Mutational analysis of a nanobody designed against a bacterial Dabb family protein

The target was a bacterial Dabb family protein with the sequence: MFIHIFGFRWKPAATDEDKARARKEILAFRNVIAGLAAVNVGRNLSERAQGYEFCGLMTFTSKEAFDAYFTHPAHMALLDWLVPLIDPVELDFEA

The starting nanobody (VHH), numbered sequentially along its chain, was: QVQLQESGGGLVQPGGSLRLSCAASGFTFDDWPMSWVRQAPGEGREWVSGINRDDGRTDYADSVKGRFTIARDNVKNTLYLLMDSLKSDDTAVYYCAKSYFFSRSDYRYRISSWGQGTQVTVSS

This is the structural model for those sequences.
Amino acid sequence: MFIHIFGFRWKPAATDEDKARARKEILAFRNVIAGLAAVNVGRNLSERAQGYEFCGLMTFTSKEAFDAYFTHPAHMALLDWLVPLIDPVELDFEA
Amino acid sequence: QVQLQESGGGLVQPGGSLRLSCAASGFTFDDWPMSWVRQAPGEGREWVSGINRDDGRTDYADSVKGRFTIARDNVKNTLYLLMDSLKSDDTAVYYCAKSYFFSRSDYRYRISSWGQGTQVTVSS
Repeated sequence: MFIHIFGFRWKPAATDEDKARARKEILAFRNVIAGLAAVNVGRNLSERAQGYEFCGLMTFTSKEAFDAYFTHPAHMALLDWLVPLIDPVELDFEA
Repeated sequence: QVQLQESGGGLVQPGGSLRLSCAASGFTFDDWPMSWVRQAPGEGREWVSGINRDDGRTDYADSVKGRFTIARDNVKNTLYLLMDSLKSDDTAVYYCAKSYFFSRSDYRYRISSWGQGTQVTVSS
């Protein structure tokens, strides 16, 4: 299993509509990304969130499936509009 | 249209220094991580360094760590690579890149757009 965890701090320009769009498009990856076993998105409830309000967890069946995700058209389409609106952090590991 | 124009390459002796520049236009420079990538003759492209948009975090390939410094000027929309202690192995075309992320993982899959490149030649 390969675990991909991410968090976003939203830039001031990000609207509630943008945040809802990100949630919708990320959850939809389970329908189109080969080797994606699970996807979860939620609000960060930690006292130590450090501003990372938006959280996600994606579980891939293999490192190879995760590597293929980088160039998947759905992922690239998300990033093209999302990157200007976020300051991301990622935690990636094999389990 | 994203436009990335590198300059500052040239011929230099081993141990010398160069500063590369990349003028960026056609996108909001401040909103994107940026990277340098190089291609030596007969080789594939090699990620050199990346810099984040806001917090100044940087990352470097092991082959250049301690010798190269990436920097950005968000007022001038310009990316820099300061290269010290140059070696013959640094001979390559250097490309400026608009990146999705600043880190060195598989860079080929994290790059949105590329510049035209500038030649750096290190020879005695």

All structures and effects on binding were predicted computationally rather than measured.

Judged against the starting nanobody, which served as the initial template, Asp31Ile/Arg57Tyr/Tyr100Trp conferred diminished predicted binding. The design exchanged charged side chains in CDR1 and CDR2 for more hydrophobic ones and enlarged an aromatic ring in CDR3. Neither it nor the template could be placed reliably on the target, so no contact explained the loss.

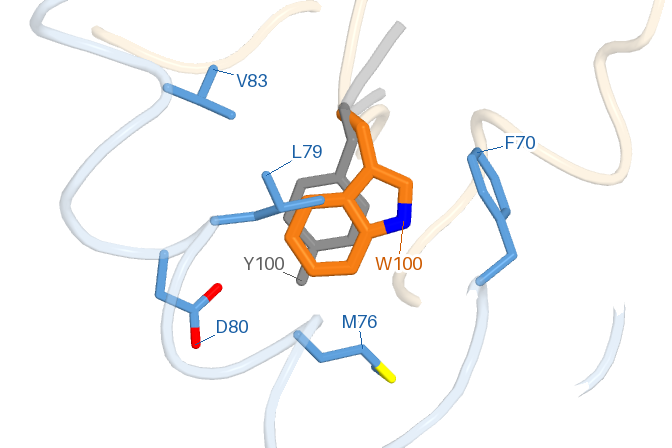
Binder mutation Tyr100Trp, with the old side chain in gray, the new one in orange, and target residues Phe70, Met76, Leu79, Asp80 and Val83 in blue. Throughout, dashed lines are the polar contacts of just the one model drawn; the discussion ignores those that don't recur across predictions.

Binding was next examined for Asp54Ala/Tyr109Leu, and the result was a predicted loss relative to the template. An acid in CDR2 and an aromatic residue in CDR3 both became aliphatic. The binding mode remained uncertain, and the two effects could not be separated.

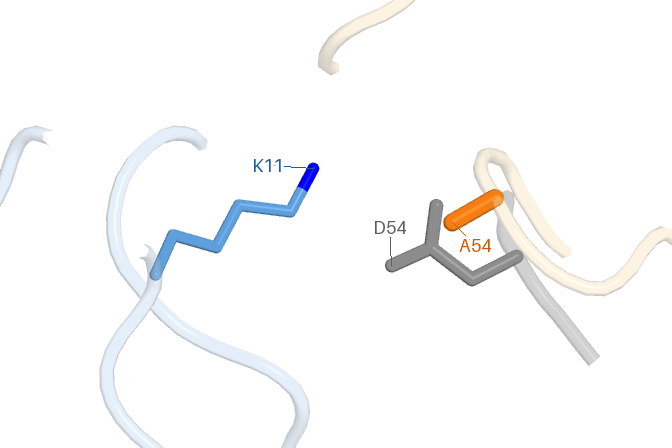
Binder mutation Asp54Ala, shown with target Lys11.

Introducing Asn52His/Asp54Met/Phe101Ile into the template decreased its predicted affinity. The mutations put bulkier side chains in CDR2 and replaced a CDR3 ring with a smaller, branched group. No dependable complex emerged from which to read a cause.

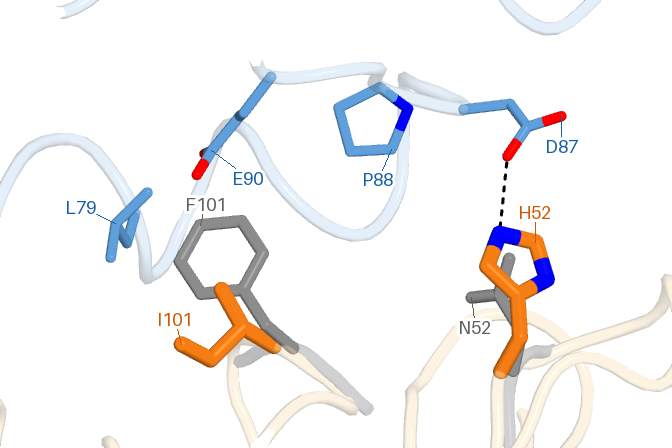
Binder mutations Phe101Ile and Asn52His, shown with target Leu79, Asp87, Pro88 and Glu90.

Arg57Ser/Tyr100Pro/Tyr109Arg was flagged for a predicted loss of affinity against the template. CDR2 lost a positive charge, while CDR3 gained one and gave up two aromatic rings. Proline may also have restricted the CDR3 backbone, but the nanobody's position was too uncertain to support a specific explanation.

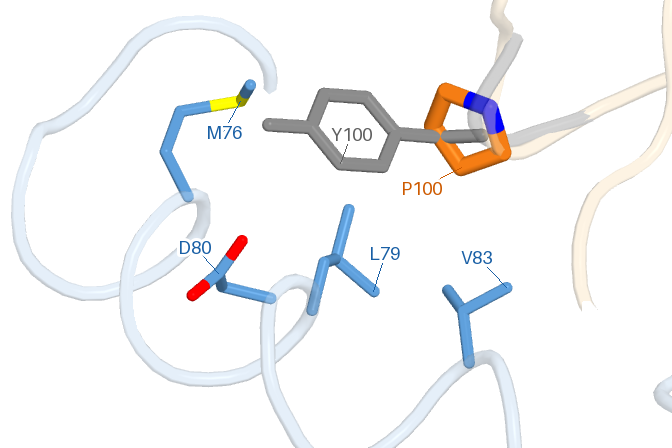
Binder mutation Tyr100Pro, shown with target Met76, Leu79, Asp80 and Val83.

The effect of Asp54Tyr/Tyr109Asp on the template's predicted binding was detrimental. This pair swapped an acid and an aromatic residue between CDR2 and CDR3, preserving the net charge. Again there was no well-defined interface to interpret.

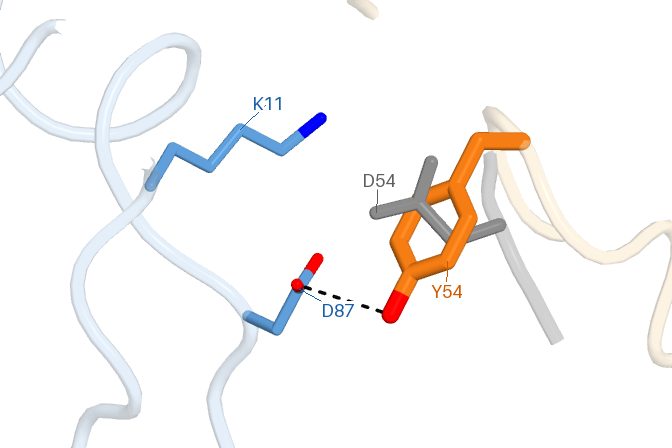
Binder mutation Asp54Tyr, shown with target Lys11 and Asp87.

Compared with the template, Tyr100Arg conferred weaker predicted binding. As a single mutation, it showed that tyrosine was preferred to a flexible, positively charged side chain at this CDR3 position, although contacts could not be assigned to either residue.

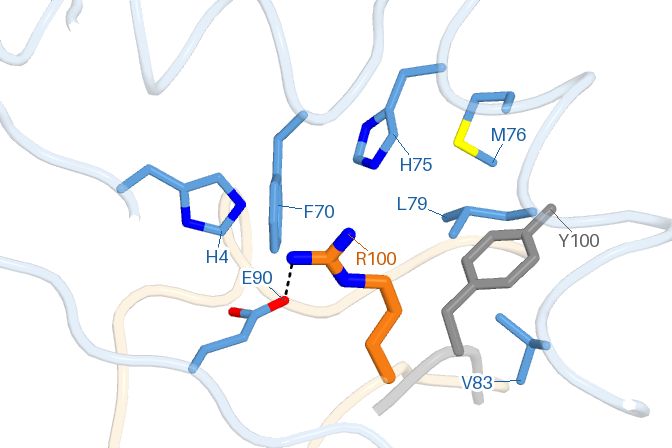
Binder mutation Tyr100Arg, shown with target residues including Phe70, Met76, Leu79, Val83 and Glu90.

When binding was examined for Asp31Ser, the prediction was approximate parity with the template. In this design the CDR1 serine rested against target Pro84, whereas the original aspartate had no reliable placement. The contact brought no clear advantage, and the starting sequence remained the template.

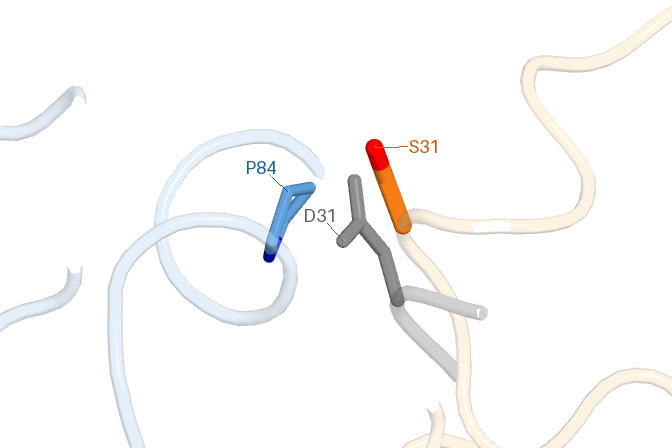
Binder mutation Asp31Ser, shown with target Pro84.

Introducing Trp32Phe/Tyr109Arg/Arg110Tyr increased predicted affinity and gave a defined interface, which the template had lacked. In CDR1, Phe32 lay against target Val83 and Pro84, a nonpolar surface suited to a phenyl ring. In CDR3, Arg109 formed a salt bridge with target Asp67, and both it and Tyr110 contacted target Phe70. These interactions plausibly outweighed any repulsion between Arg109 and nearby target Lys63. No single mutation could be credited, and Tyr109Arg had already appeared in an unfavorable combination. This design became the template.

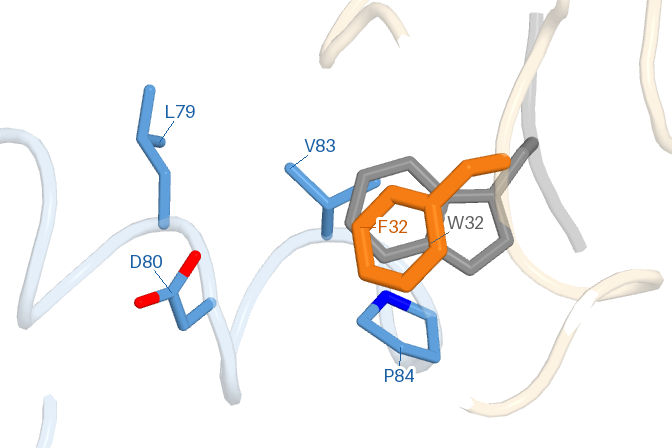
Binder mutation Trp32Phe, shown with target Leu79, Asp80, Val83 and Pro84.

Asp31Tyr/Phe32Asn/Ser112Met was flagged for a large predicted loss of affinity against the new template. Beforehand, CDR1 residues Asp31 and Phe32 had both touched target Pro84, with Phe32 also reaching target Val83, while Ser112 in CDR3 only grazed target Met76. Afterward, the nanobody had no settled orientation. Placing a small polar amide where a ring had covered nonpolar surface was a plausible cause, though added bulk at the other two positions may have contributed.

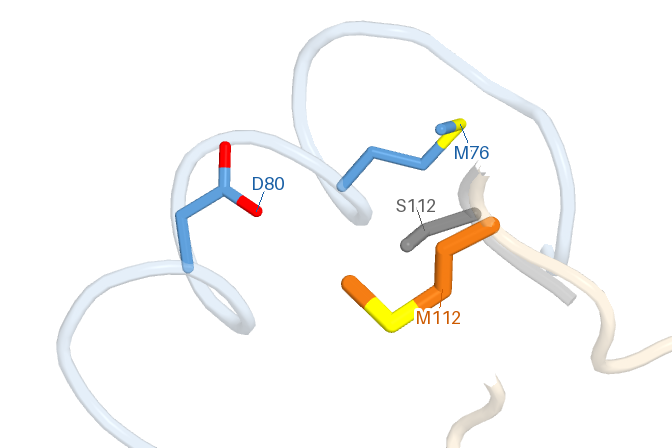
Binder mutation Ser112Met, with the variant overlaid on the template's pose, shown with target Met76 and Asp80.

The effect of Tyr110Leu on predicted binding was unfavorable. The CDR3 leucine kept the tyrosine's contact with target Phe70 and added one with target Thr71, and binder Arg109 no longer sat close to the like charge of target Lys63. These apparently helpful changes did not explain the loss. An aromatic ring may simply have been a better partner for target Phe70, and the template kept its tyrosine.

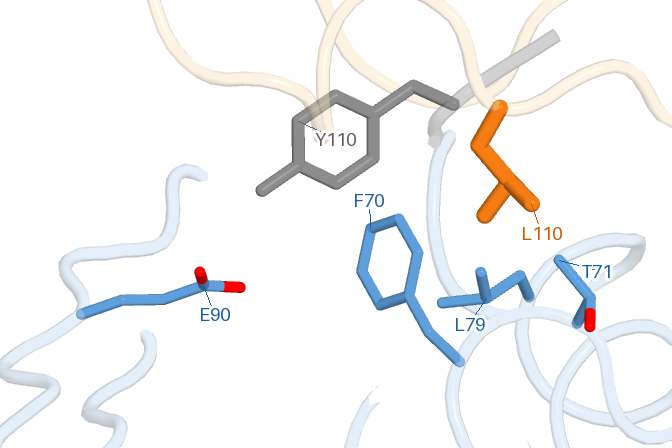
Binder mutation Tyr110Leu, shown with target Phe70, Thr71, Leu79 and Glu90.

Judged against the template, Asp30Asn/Asp106Asn conferred improved predicted binding. Neither position 30 in CDR1 nor position 106 in CDR3 made persistent contact with the target before or after mutation, so direct interactions did not account for the gain. Each change removed a negative charge while nearly preserving shape, which might have altered loop conformation or eased the approach to a site bearing several acidic residues. Both mutations were carried forward.

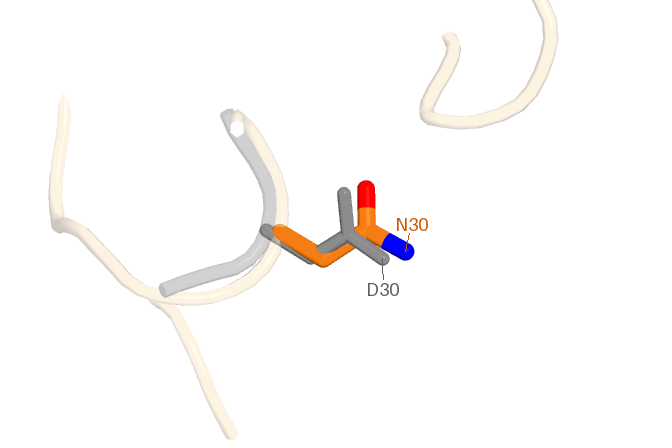
Binder mutation Asp30Asn, with no target residue near enough to be drawn.

Binding was then examined for Asp31Ser on this updated template, and the result was a predicted gain. Both aspartate and serine lay against target Pro84, so the CDR1 position kept the same partner. A small neutral side chain may be easier to bury beside a proline ring than a carboxylate. Because the same mutation had made little difference in the starting sequence, any such benefit appeared to depend on the mutations acquired since. Ser31 was added to the template.

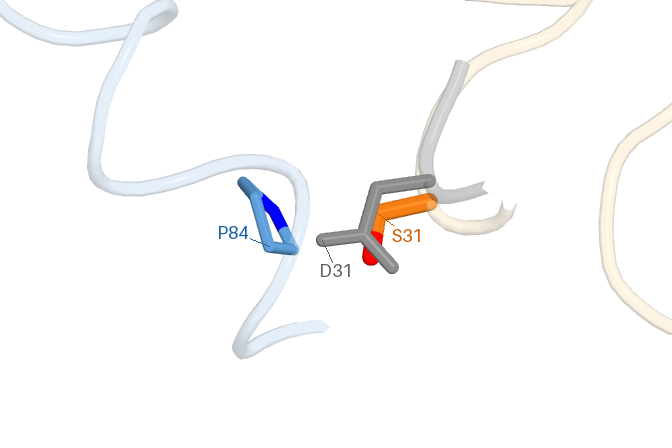
Binder mutation Asp31Ser, shown with target Pro84.

Introducing Ser105Pro into the template lowered its computed affinity. Neither residue at this CDR3 position engaged the target consistently, leaving the loss unexplained by contacts. Proline restricts backbone angles and lacks an amide hydrogen, so it may have disfavored the loop shape that presented the contacting residues on either side. The serine was retained.

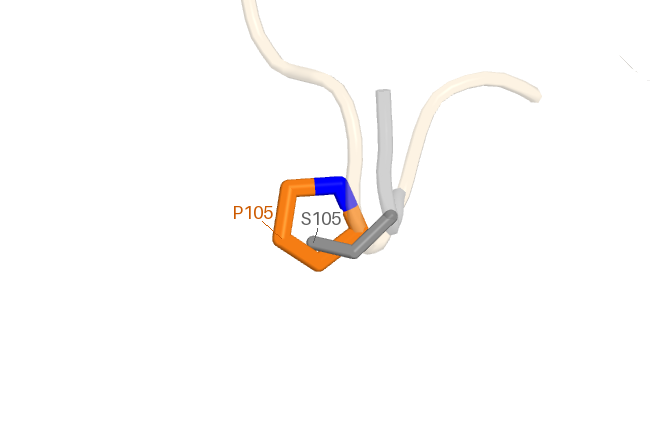
Binder mutation Ser105Pro, with no target residue near enough to be drawn.

Phe32Tyr/Arg53Tyr/Phe101Ala was flagged for a severe drop in predicted affinity. In the template, Phe32 in CDR1 had covered target Val83 and Pro84, and Phe101 in CDR3 had nestled against target Leu79, Val83 and Pro88. Arg53 in CDR2, although close to the positive charge of target Lys11, had formed a salt bridge with target Asp87 and hydrogen bonds to the backbone of target Val83 and Ile86. The variant could not be positioned with confidence. Tyrosine could not replace the arginine's charge, nor alanine fill the space of a ring, but these likely costs could not be separated from the effect of the new hydroxyl at position 32.

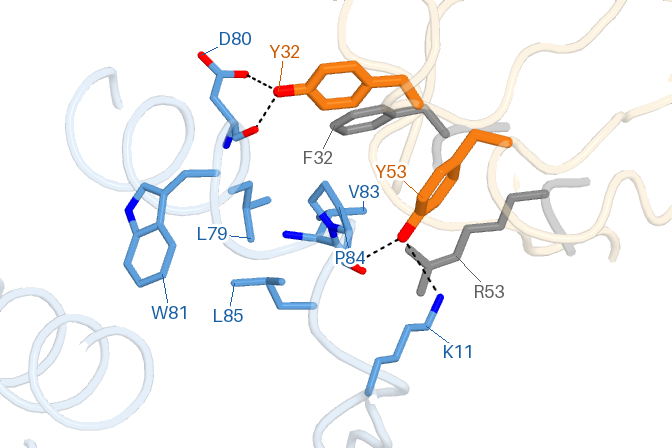
Binder mutations Arg53Tyr and Phe32Tyr, shown with target residues including Lys11, Asp80, Val83 and Pro84.

The effect of Tyr100Glu on the template's predicted binding was strongly detrimental. The CDR3 tyrosine had packed along a target helix, against Met76, Leu79, Asp80 and Val83, and had hydrogen-bonded to target Asp80 and the backbone of target Met76. With glutamate, no reliable binding mode remained. The mutation probably both sacrificed the ring's packing and brought a negative charge toward a largely hydrophobic patch that already held an acid.

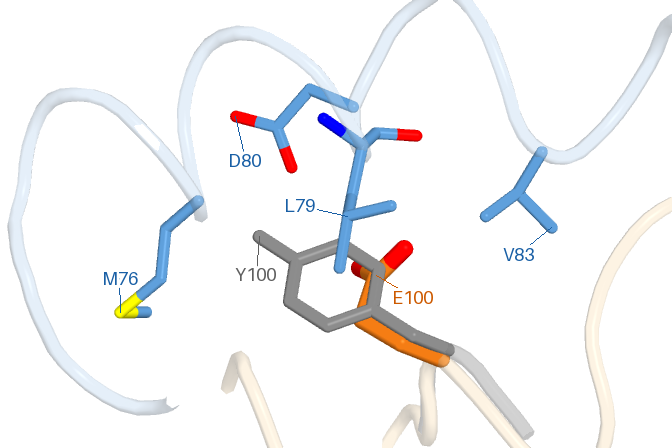
Binder mutation Tyr100Glu, with the variant overlaid on the template's pose, shown with target Met76, Leu79, Asp80 and Val83.

Relative to the template, Ser31Glu/Phe32Val/Tyr100Leu conferred greatly diminished predicted binding. The CDR1 contacts around target Val83 and Pro84, and the packing and hydrogen bonds of binder Tyr100, gave way to an ill-defined complex. Valine and leucine are hydrophobic but smaller than the rings they replaced, and a leucine side chain cannot form hydrogen bonds. Hydrophobicity alone may therefore have been insufficient, although the return of an acid to position 31 could also have mattered.

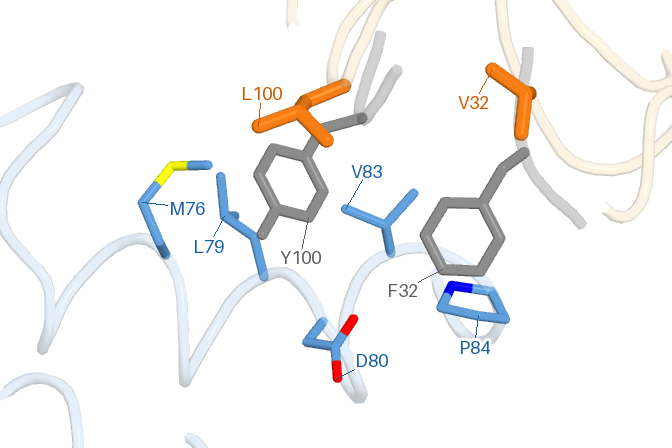
Binder mutations Tyr100Leu and Phe32Val, shown with target Met76, Leu79, Asp80, Val83 and Pro84.

The best design overall carried Asp30Asn/Asp31Ser/Trp32Phe/Asp106Asn/Tyr109Arg/Arg110Tyr. It was predicted to bind far better than the starting nanobody, and its interface was modelled with moderate confidence.

Its sequence was: QVQLQESGGGLVQPGGSLRLSCAASGFTFNSFPMSWVRQAPGEGREWVSGINRDDGRTDYADSVKGRFTIARDNVKNTLYLLMDSLKSDDTAVYYCAKSYFFSRSNYRRYISSWGQGTQVTVSS

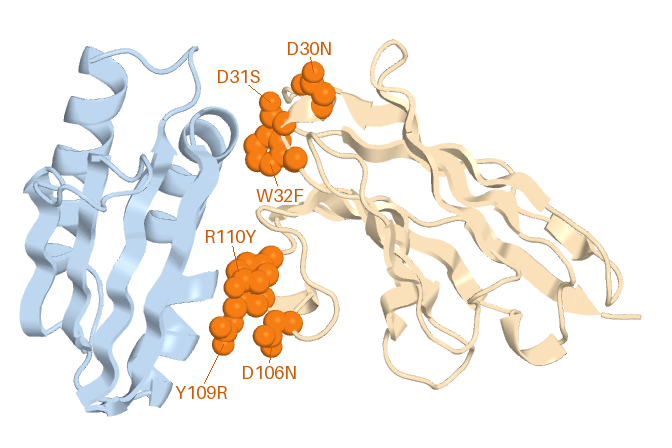
The whole final complex, with the target in pale blue, the binder in pale orange, and side chains that differ from the starting sequence as orange spheres.

Taken together, the predictions favored a binder that covered the target's nonpolar helical surface with aromatic side chains. Binder Tyr100 combined packing along target Met76, Leu79 and Val83 with a hydrogen bond to target Asp80. Binder Phe32 covered target Val83 and Pro84, binder Phe101 met target Leu79, Val83 and Pro88, and binder Tyr110 lay against target Phe70. Single mutations supported tyrosine at positions 100 and 110, whereas the case for the two phenylalanines rested on contacts and combined mutations.

Around these rings, the favored design offered complementary charges: binder Arg53, Asp54, Lys98 and Arg109 formed salt bridges with target Asp87, Lys11, Asp80 and Asp67, respectively, though none was tested alone. In that setting the predictions also preferred a small neutral serine at binder position 31 and, as a pair, asparagines over aspartates at positions 30 and 106. They argued against a charge of either sign at binder position 100, leucine at 110, proline at 105, and combinations that stripped the ring from position 32 or 101.